Reshaping an antibody against an archaeal L7Ae family protein

A phenylalanine sits in a surface loop of this target, its aromatic ring flanked in sequence by a glutamine and an arginine. The target is a ribosomal L7Ae/L30e/S12e/Gadd45 family protein from Nitrososphaerota, possibly a single domain of it, and the binder is an antibody Fv. Nothing here was measured: every structure and outcome is a computed prediction.

Target sequence: MSKLLAKTLKDAVREKRLVTGARQVMNTAGDSSLVVLSDPNNVALSHKTSESAEKAKVPVMRYGGTSVALGKLCGLQFRVSALAIMGVDDSMVQSIIKENE

Starting antibody: VH: EVQLVQSGAEVKKPGESLKISCKGSGYSFTDSIIGWVRQMPGKGLEWMGFIYLAYDITNYAPSFQGQVTISADKSISTAYLQWSSLKASDTAMYYCARKDFEDFVDNFGSWGQGTLVTVSS VL: DIQMTQSPSSLSASVGDRVTITCRASQSIDNDLAWYQQKPGKAPKLLIYAASSLQSGVPSRFSGSGSGTDFTLTISSLQPEDFATYYCQQSSSEVYTFGQGTKVEIK

Predicted starting complex, target first:
Amino acid sequence: MSKLLAKTLKDAVREKRLVTGARQVMNTAGDSSLVVLSDPNNVALSHKTSESAEKAKVPVMRYGGTSVALGKLCGLQFRVSALAIMGVDDSMVQSIIKENE
Amino acid sequence: EVQLVQSGAEVKKPGESLKISCKGSGYSFTDSIIGWVRQMPGKGLEWMGFIYLAYDITNYAPSFQGQVTISADKSISTAYLQWSSLKASDTAMYYCARKDFEDFVDNFGSWGQGTLVTVSS
Amino acid sequence: DIQMTQSPSSLSASVGDRVTITCRASQSIDNDLAWYQQKPGKAPKLLIYAASSLQSGVPSRFSGSGSGTDFTLTISSLQPEDFATYYCQQSSSEVYTFGQGTKVEIK
């Protein structure tokens, strides 16, 4: 049931509006519309990334799958533990969050 | 069959800029993930980062974030590693490598021959 | 970052010996582990991926085992051309790390 998220992620990749990687996400959180986290292999790093986004007042959503699954959802050929999406309006962000619940 | 050919050795002074290249053949370059690895003299291998050519998505190891730029020119099947201001501590061998795309197995089966960069006063 | 610790740092062995090299991860990496061989002046060569899968073209005397945190590369019968340094590499995180290397010398 991740149709809105999947489309949003694939569009963001194609349009170069996606940043991947926990540390890169932390560095760009203030410029993003939504931060998405997979289930963590590194709990401490995942927590730091979430905190950084919250301080920047950017919504954070946990994708309920592995980093490999999140990478596949983006249409990428590498795993993604954290990502930031730019250029998504607030109503779409809320719809994505609600869909993932 | 898959080949990665790197640019030649470089001798530079501190503060100079440098851009070294890794040219690919025998595969679809635009679907490739190209990684860069540093090996300082007498030392082991260090992961620097990668670029996913299809969408110019980069990822850097923490110690290299902001220290180098990884880029590509898809029209000539070439990836780049670039410094805006070299330091003597950048003296090393630099390898590029192509990730296999099979089943998200993150292994590097094809490697360039290496580019020796020497930075000295 | 996930730290990878290899043991031993170096070893000497005779042709025909069985050689084992170990690699320990600082946290579980499941089977996201590769082994590389590097000869002096040459690029690394992939031997084993996914902890135990043999790369195409690599002699069957090489094998890998382990999962989680403890991994082993085994050379069942050491040959003269196996003189090299061996590295493990984890790919469980988006920031890959190598072990420090194990130098194998032929007596």
């Amino acid at each position: 049931m991740s149709k809105l998220l999947a489309k949003t992620l694939k569009d963001a990749v194609r349009e170069k509006r996606l940043v991947t990687g926990a540390r890169q996400v932390m560095n760009t959180a203030g410029d993003s519309s939504l931060v998405v986290l997979s289930d963590p292999n590194n709990v401490a790093l995942s927590h730091k990334t979430s905190e950084s986004a919250e301080k920047a007042k950017v919504p954070v959503m946990r994708y309920g799958g592995t980093s490999v699954a999140l990478g596949k959802l983006c249409g990428l050929q590498f795993r993604v533990s954290a990502l930031a999406i730019m250029g998504v309006d607030d109503s779409m962000v809320q719809s994505i969050i609600k869909e993932n619940e | 069959e898959v080949q990665l050919v790197q640019s030649g050795a470089e001798v530079k002074k501190p503060g100079e800029s440098l851009k070294i290249s890794c040219k690919g053949s025998g595969y679809s370059f635009t679907d490739s993930i190209i990684g860069w690895v540093r090996q300082m003299p007498g030392k082991g291998l260090e992961w620097m980062g990668f670029i996913y050519l299809a969408y110019d998505i980069t990822n850097y190891a923490p110690s290299f974030q902001g220290q180098v730029t990884i880029s590509a020119d898809k029209s000539i099947s070439t990836a780049y590693l670039q410094w805006s201001s070299l330091k003597a501590s950048d003296t090393a061998m630099y390898y590029c490598a192509r990730k296999d795309f099979e089943d998200f197995v993150d292994n590097f089966g094809s490697w360039g021959q290496g580019t020796l960069v020497t930075v000295s006063s | 970052d996930i730290q990878m610790t290899q043991s031993p740092s170096s070893l000497s062995a005779s042709v025909g010996d069985r050689v084992t090299i170990t690699c320990r991860a600082s946290q579980s990496i499941d089977n996201d582990l590769a082994w590389y061989q590097q000869k002096p002046g040459k690029a690394p060569k992939l031997l084993i991926y996914a902890a135990s899968s043999l790369q195409s073209g690599v002699p069957s005397r090489f094998s890998g085992s382990g999962s989680g945190t403890d991994f082993t590369l085994t050379i069942s019968s050491l040959q003269p051309e196996d003189f090299a340094t061996y590295y493990c590499q984890q790919s469980s995180s988006e920031v890959y790390t190598f072990g420090q290397g194990t130098k194998v010398e032929i007596k």

Heavy and light chain residues carry the prefixes H: and L:, and target residues carry none. Numbering runs sequentially along each chain and follows no antibody scheme. The starting antibody lay across the loop from Leu76 to Ser81, whose phenylalanine is Phe78, and reached the neighboring helices. Each candidate was built on the best design so far and compared with it.

The first candidate had serine in place of H:Phe104, asparagine in place of H:Asp106 and tyrosine in place of L:Ser91. In CDR-H3, the phenylalanine had rested against Val68, Gly71, Lys72 and Leu76 through Phe78, while the aspartate paired with Arg79. The CDR-L3 serine had only grazed Arg79. This variant was predicted to associate less readily and was set aside. No reliable binding arrangement emerged. Losing the ring was a plausible cause, but the substitutions could not be judged separately.

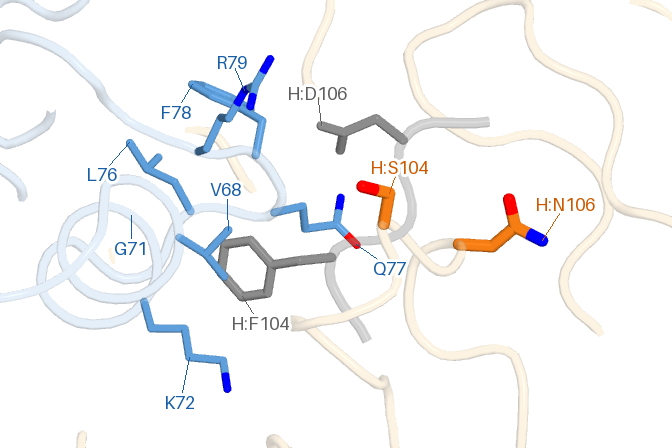
Serine at H:104 and asparagine at H:106 near Lys72, Phe78 and Arg79, with old side chains gray, new ones orange and target residues blue. In every panel, a dashed line is a polar contact in that particular model; the text follows the consensus of the predictions, so the two can differ.

Next came serine in place of H:Phe101, tyrosine in place of L:Asp32 and glycine in place of L:Ser92. The phenylalanine had brushed Gln77, the CDR-L1 aspartate had formed a salt bridge with Arg79, and the serine's backbone had hydrogen bonded to Asn41 and Arg79. Together they shifted predicted binding favorably, and all were kept. H:Ser101 made no lasting contact, L:Tyr32 lightly touched Val68 and Arg79, and L:Gly92 grazed Arg79. These sparser contacts did not explain the gain.

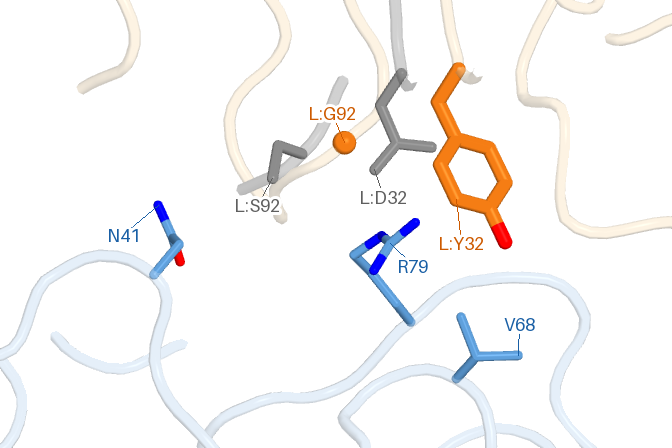
Glycine at L:92 and tyrosine at L:32 with Asn41, Val68 and Arg79.

Asparagine in place of H:Asp106 was then tried alone, the aspartate by now only skimming Gln77. The forecast was better binding, and the substitution was carried forward. Asparagine touched Gln77 just as lightly, but H:Ile33 now packed against Phe78 and H:Phe104 against Leu76. Removing a charge that no longer had a target partner may have let these neighbors settle.

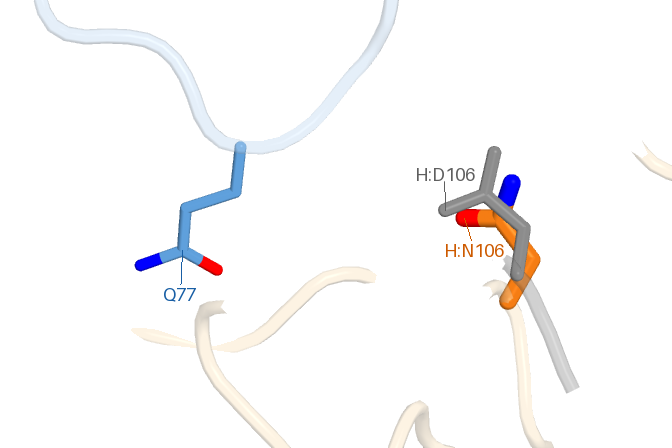
Asparagine at H:106 beside Gln77.

Another candidate had tyrosine in place of H:Phe104, whose ring lay against Val68, Gly71, Lys72 and Leu76 through Arg79. The antibody was predicted to bind worse, so phenylalanine stayed. Tyrosine kept most of the packing and added hydrogen bonds to the backbone of Lys72 and Leu76, while H:Glu102 lost its contact with Gln77. A hydroxyl must shed water to enter an interface, and here its new bonds may not have repaid that cost.

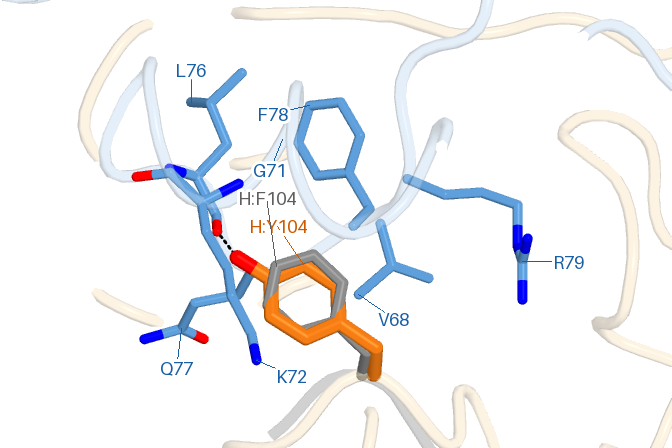
Tyrosine at H:104 among Val68, Gly71, Lys72 and Leu76 through Arg79.

In CDR-H2, leucine went in place of H:Tyr52, which had leaned on Leu76 and Phe78. Predicted affinity held steady, and the substitution was not adopted. Leucine kept only the Phe78 contact, while H:Ile57 reached Val13 and H:Tyr60 reached Gln24. The position apparently did not need an aromatic ring.

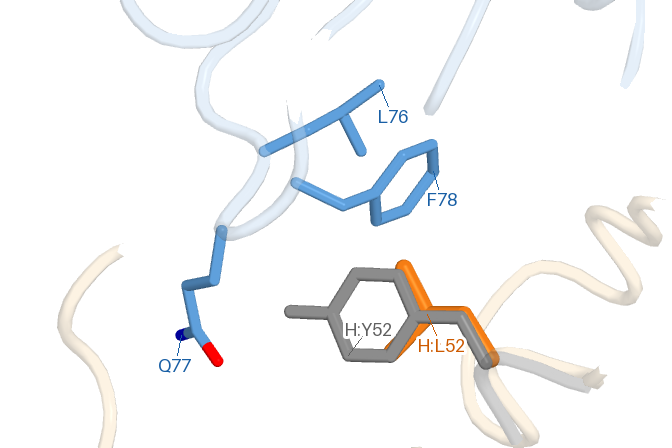
Leucine at H:52 with Leu76, Gln77 and Phe78.

Leucine was also tried in place of L:Ser91, whose backbone now hydrogen bonded to Arg79. The variant was expected to associate less readily and was dropped. The bond survived, as main-chain bonds can when a side chain changes, but H:Phe104 came away from Leu76. Any harm was probably indirect.

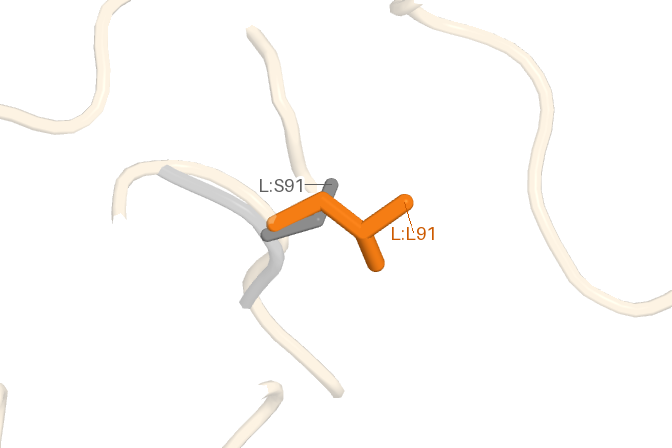
Leucine at L:91, with no target residue near enough to be drawn.

Glutamine in place of L:Ser91 altered the same backbone partner of Arg79. It left predicted binding about where it was, and serine remained. The bond again persisted and H:Phe104 again left Leu76, so that loss could not by itself explain the leucine result. A flexible polar side chain may be easier to accommodate here than a branched hydrophobic one.

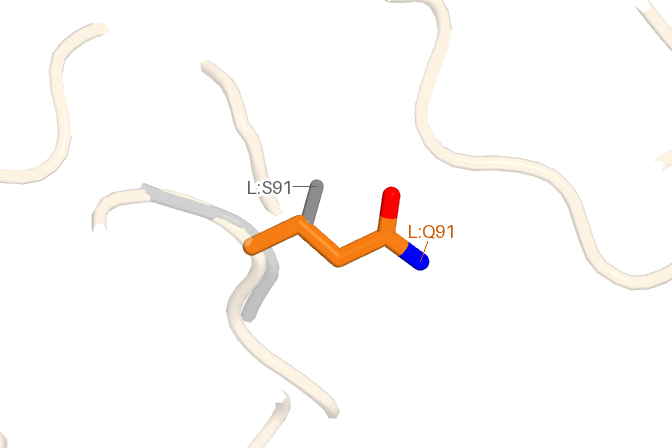
Glutamine at L:91, with no target residue within drawing range.

The next candidate combined valine in place of H:Ile33, lysine in place of H:Tyr52 and proline in place of H:Leu53. The CDR-H1 isoleucine had touched Phe78, the tyrosine Leu76 and Phe78, and the leucine nothing consistently. Better binding was predicted, and this became the best design so far. Valine and lysine both packed against Gln77 and Phe78, lysine also hydrogen bonded to Gln77, and H:Tyr55 reached Leu76. Proline made no steady contact. Lysine's hydrocarbon stem and polar tip plausibly suit a ring beside an amide, though the credit belonged to the group.

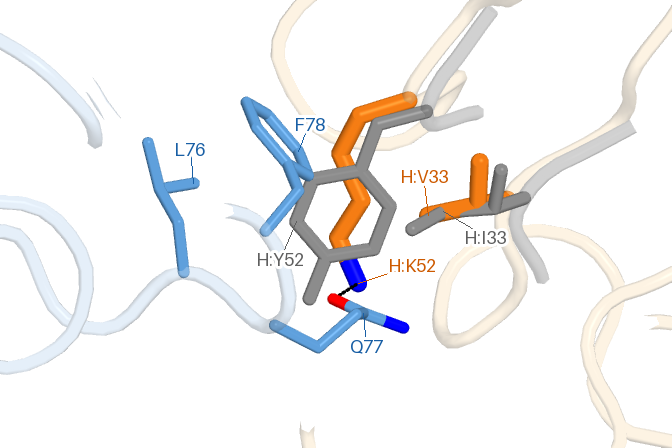
Lysine at H:52 and valine at H:33 against Leu76, Gln77 and Phe78.

Then came phenylalanine in place of H:Lys52, leucine in place of H:Tyr55 and glutamate in place of H:Asp100. The lysine had engaged Gln77 and Phe78, the tyrosine had covered Val13, Arg14 and Leu76, and the aspartate had no regular partner. This antibody was predicted to bind far worse and was discarded. Phenylalanine met Leu76 and Phe78 without bonding to Gln77, leucine reached only Val13, and glutamate stayed out of contact. H:Asp56 also lost its salt bridge with Lys16. The combined losses along CDR-H2 may have been responsible.

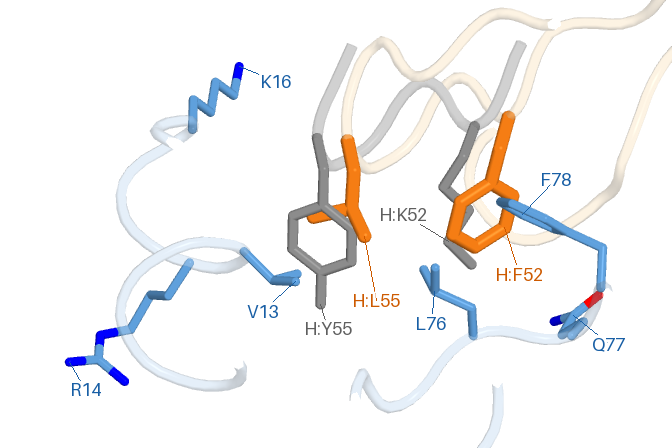
Phenylalanine at H:52 and leucine at H:55 with Val13, Arg14, Lys16 and Leu76 through Phe78.

Glutamate was tried in place of L:Tyr32, which lightly touched Val68 and Arg79. Computed affinity was essentially unchanged, and tyrosine was retained. Glutamate formed a salt bridge with Arg79, but the backbone bond from L:Ser91 to that arginine disappeared. One polar interaction seemed to have been traded for another.

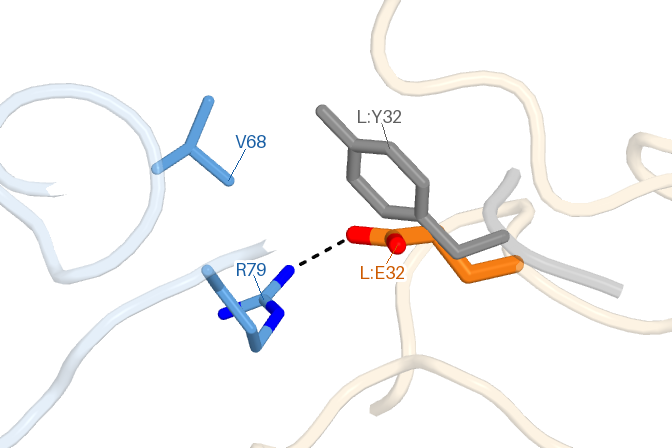
Glutamate at L:32 with Val68 and Arg79.

A further candidate had methionine in place of H:Tyr55, tyrosine in place of H:Lys99 and glutamine in place of L:Glu94. The tyrosine had covered Val13, Arg14 and Leu76, the lysine had bonded to the Gln77 backbone, and the glutamate had bonded to the backbone and side chain of Ser81. The variant was predicted to associate far less readily and was rejected. It had no dependable docking position. Weakening the hold on Ser81 was one possible cause, but no substitution was isolated.

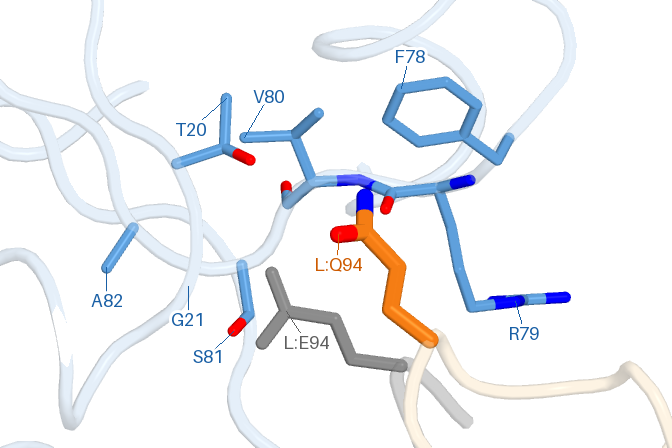
Glutamine at L:94, overlaid on the earlier design's pose, near Thr20, Gly21 and Phe78 through Ala82.

Serine in place of L:Gly92 restored the starting residue where glycine only grazed Arg79. Predicted binding shifted sharply for the worse, so glycine stayed. Serine bonded to Arg79 through both backbone and side chain, while L:Ser91 lost its own bond. Glycine permits backbone shapes that other residues resist, and this may have mattered more to CDR-L3 than added bonds.

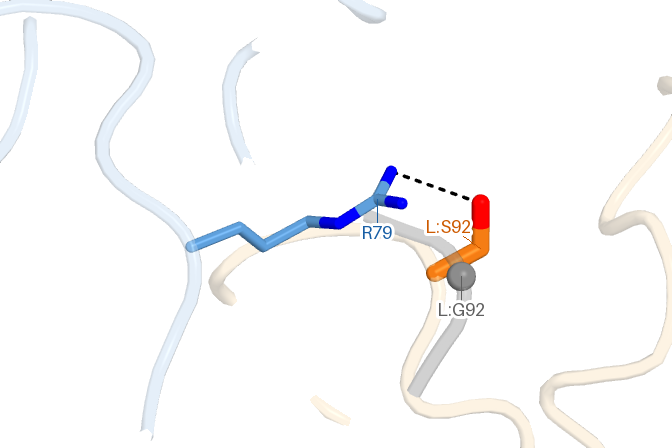
Serine at L:92 beside Arg79.

Histidine was next put in place of L:Tyr32, the light contact with Val68 and Arg79. The prediction was much worse binding, and histidine was not kept. No trustworthy complex was obtained, leaving no contacts to explain the drop. Since glutamate had been tolerated, the loss of the tyrosine ring alone was an unlikely reason.

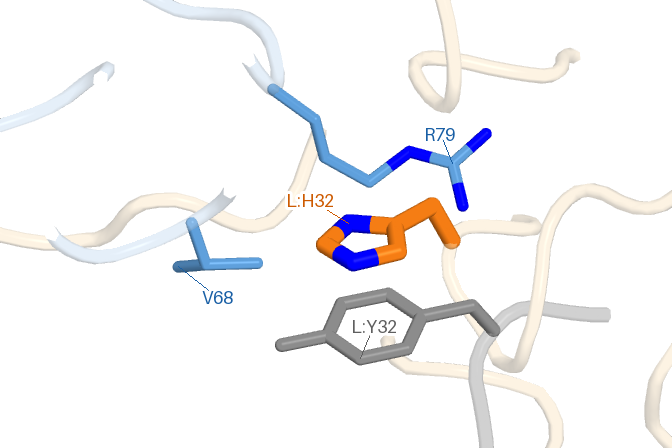
Histidine at L:32 with Val68 and Arg79.

Glutamine then went in place of L:Ser93, which rested on Asn41. The antibody was expected to bind about as well, and serine stayed. Glutamine added a hydrogen bond to the Asn41 backbone, while H:Lys99 lost its bond to Gln77, so the changes may have canceled.

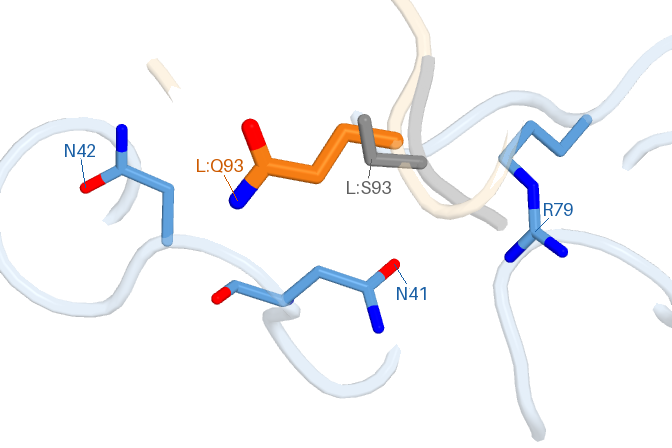
Glutamine at L:93 with Asn41, Asn42 and Arg79.

At the base of CDR-H3, leucine went in place of H:Lys99, which had packed against Gln77 and bonded to its backbone. Predicted affinity rose, and the substitution was kept. Leucine had no steady target contact, but H:Ser101 took up both interactions with Gln77, and H:Tyr60 met Gln24. Leucine may have supported the loop while sparing it a partly buried charge.

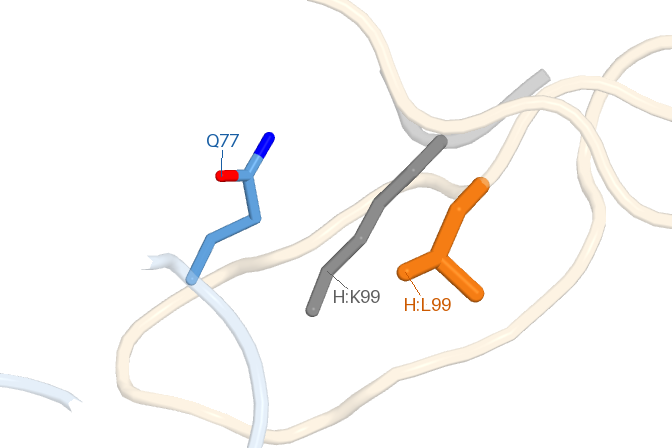
Leucine at H:99 near Gln77.

Glutamate was tried in place of H:Phe104, still spread over Val68, Gly71, Lys72 and Leu76 through Arg79. This variant was predicted to associate less readily and was abandoned. Glutamate touched Val68 and formed a salt bridge with Lys72, but the other packing vanished, as did the distant bridge between L:Asp1 and Arg23. A charge pair apparently could not replace the broad nonpolar contact.

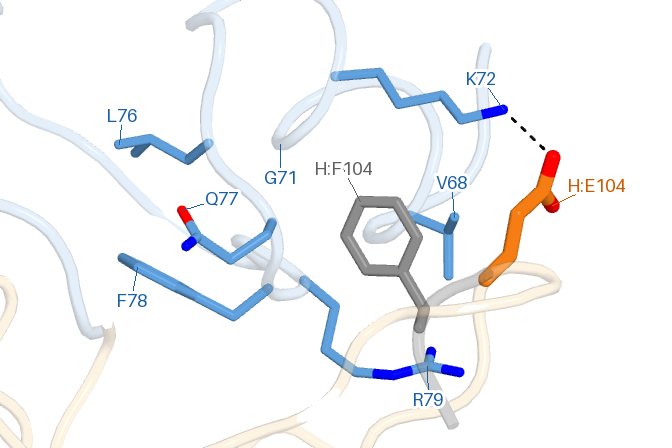
Glutamate at H:104 among Val68, Gly71, Lys72 and Leu76 through Arg79.

Glycine in place of H:Phe104 removed the side chain from that same patch. It shifted modelled binding unfavorably and was not adopted. Glycine merely brushed Val68 and Arg79, and although H:Asn106 moved against Phe78, contacts with Arg23 and Gln24 were lost. The ring probably helped seat the whole antibody.

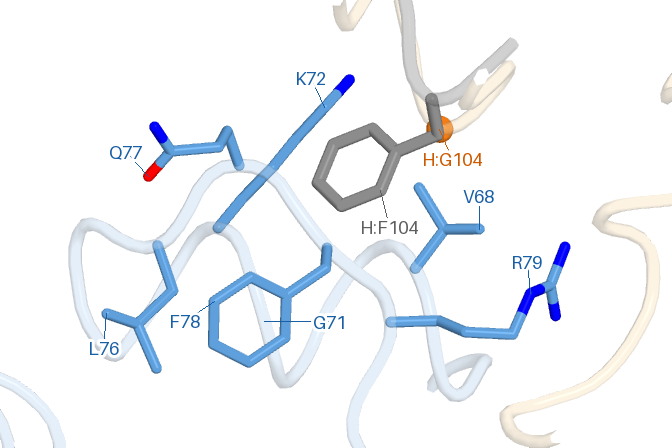
Glycine at H:104 with Val68, Gly71, Lys72 and Leu76 through Arg79.

Valine was put in place of H:Tyr55, which covered Val13, Arg14 and Leu76. The forecast was little change in binding, and tyrosine stayed. Valine touched only Val13, and H:Asp56 lost its salt bridge with Lys16 while remaining against it. This edge seemed forgiving, suggesting that the earlier groups with leucine or methionine here had not suffered simply from losing the ring.

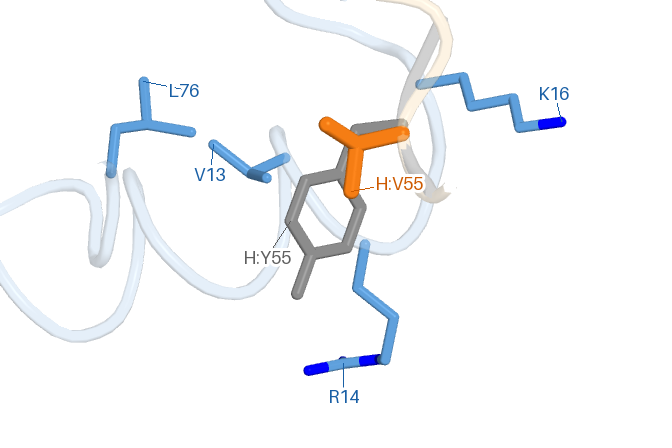
Valine at H:55 with Val13, Arg14, Lys16 and Leu76.

The best design overall was the one completed by leucine in place of H:Lys99. It also carried H:Val33, H:Lys52, H:Pro53, H:Ser101, H:Asn106, L:Tyr32 and L:Gly92. Its interface was modelled with confidence, and it was predicted to bind far better than the starting antibody.

Its sequence: VH: EVQLVQSGAEVKKPGESLKISCKGSGYSFTDSVIGWVRQMPGKGLEWMGFIKPAYDITNYAPSFQGQVTISADKSISTAYLQWSSLKASDTAMYYCARLDSEDFVNNFGSWGQGTLVTVSS VL: DIQMTQSPSSLSASVGDRVTITCRASQSIDNYLAWYQQKPGKAPKLLIYAASSLQSGVPSRFSGSGSGTDFTLTISSLQPEDFATYYCQQSGSEVYTFGQGTKVEIK

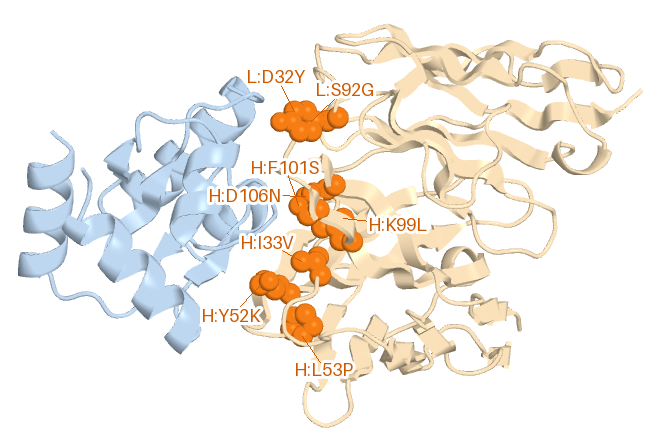
The whole final complex, with the target pale blue, the antibody pale orange and side chains that differ from the start as orange spheres.

Against this target, the predictions favor a binder centered on the Leu76 to Arg79 loop. Phenylalanine at H:104 suited the patch between that loop and the Val68 to Lys72 helix better than tyrosine, glutamate or glycine. H:Val33, H:Phe50, H:Ile57 and the stem of H:Lys52 gave Phe78 nonpolar company, while Gln77 took hydrogen bonds from H:Lys52, H:Ser101 and H:Asn106. Uncharged residues were preferred at H:99 and H:106.

On the light chain, the predictions favor glycine at L:92, serine or glutamine at L:91, and tyrosine or glutamate at L:32, all around Arg79. They argue against serine at L:92, leucine at L:91 and histidine at L:32. The bonds from L:Glu94 to Ser81 look worth preserving, though they were never tested alone, whereas H:55 and L:93 allowed some latitude. Above all, the predictions discourage giving up close packing or loop freedom merely to add a hydrogen bond or salt bridge.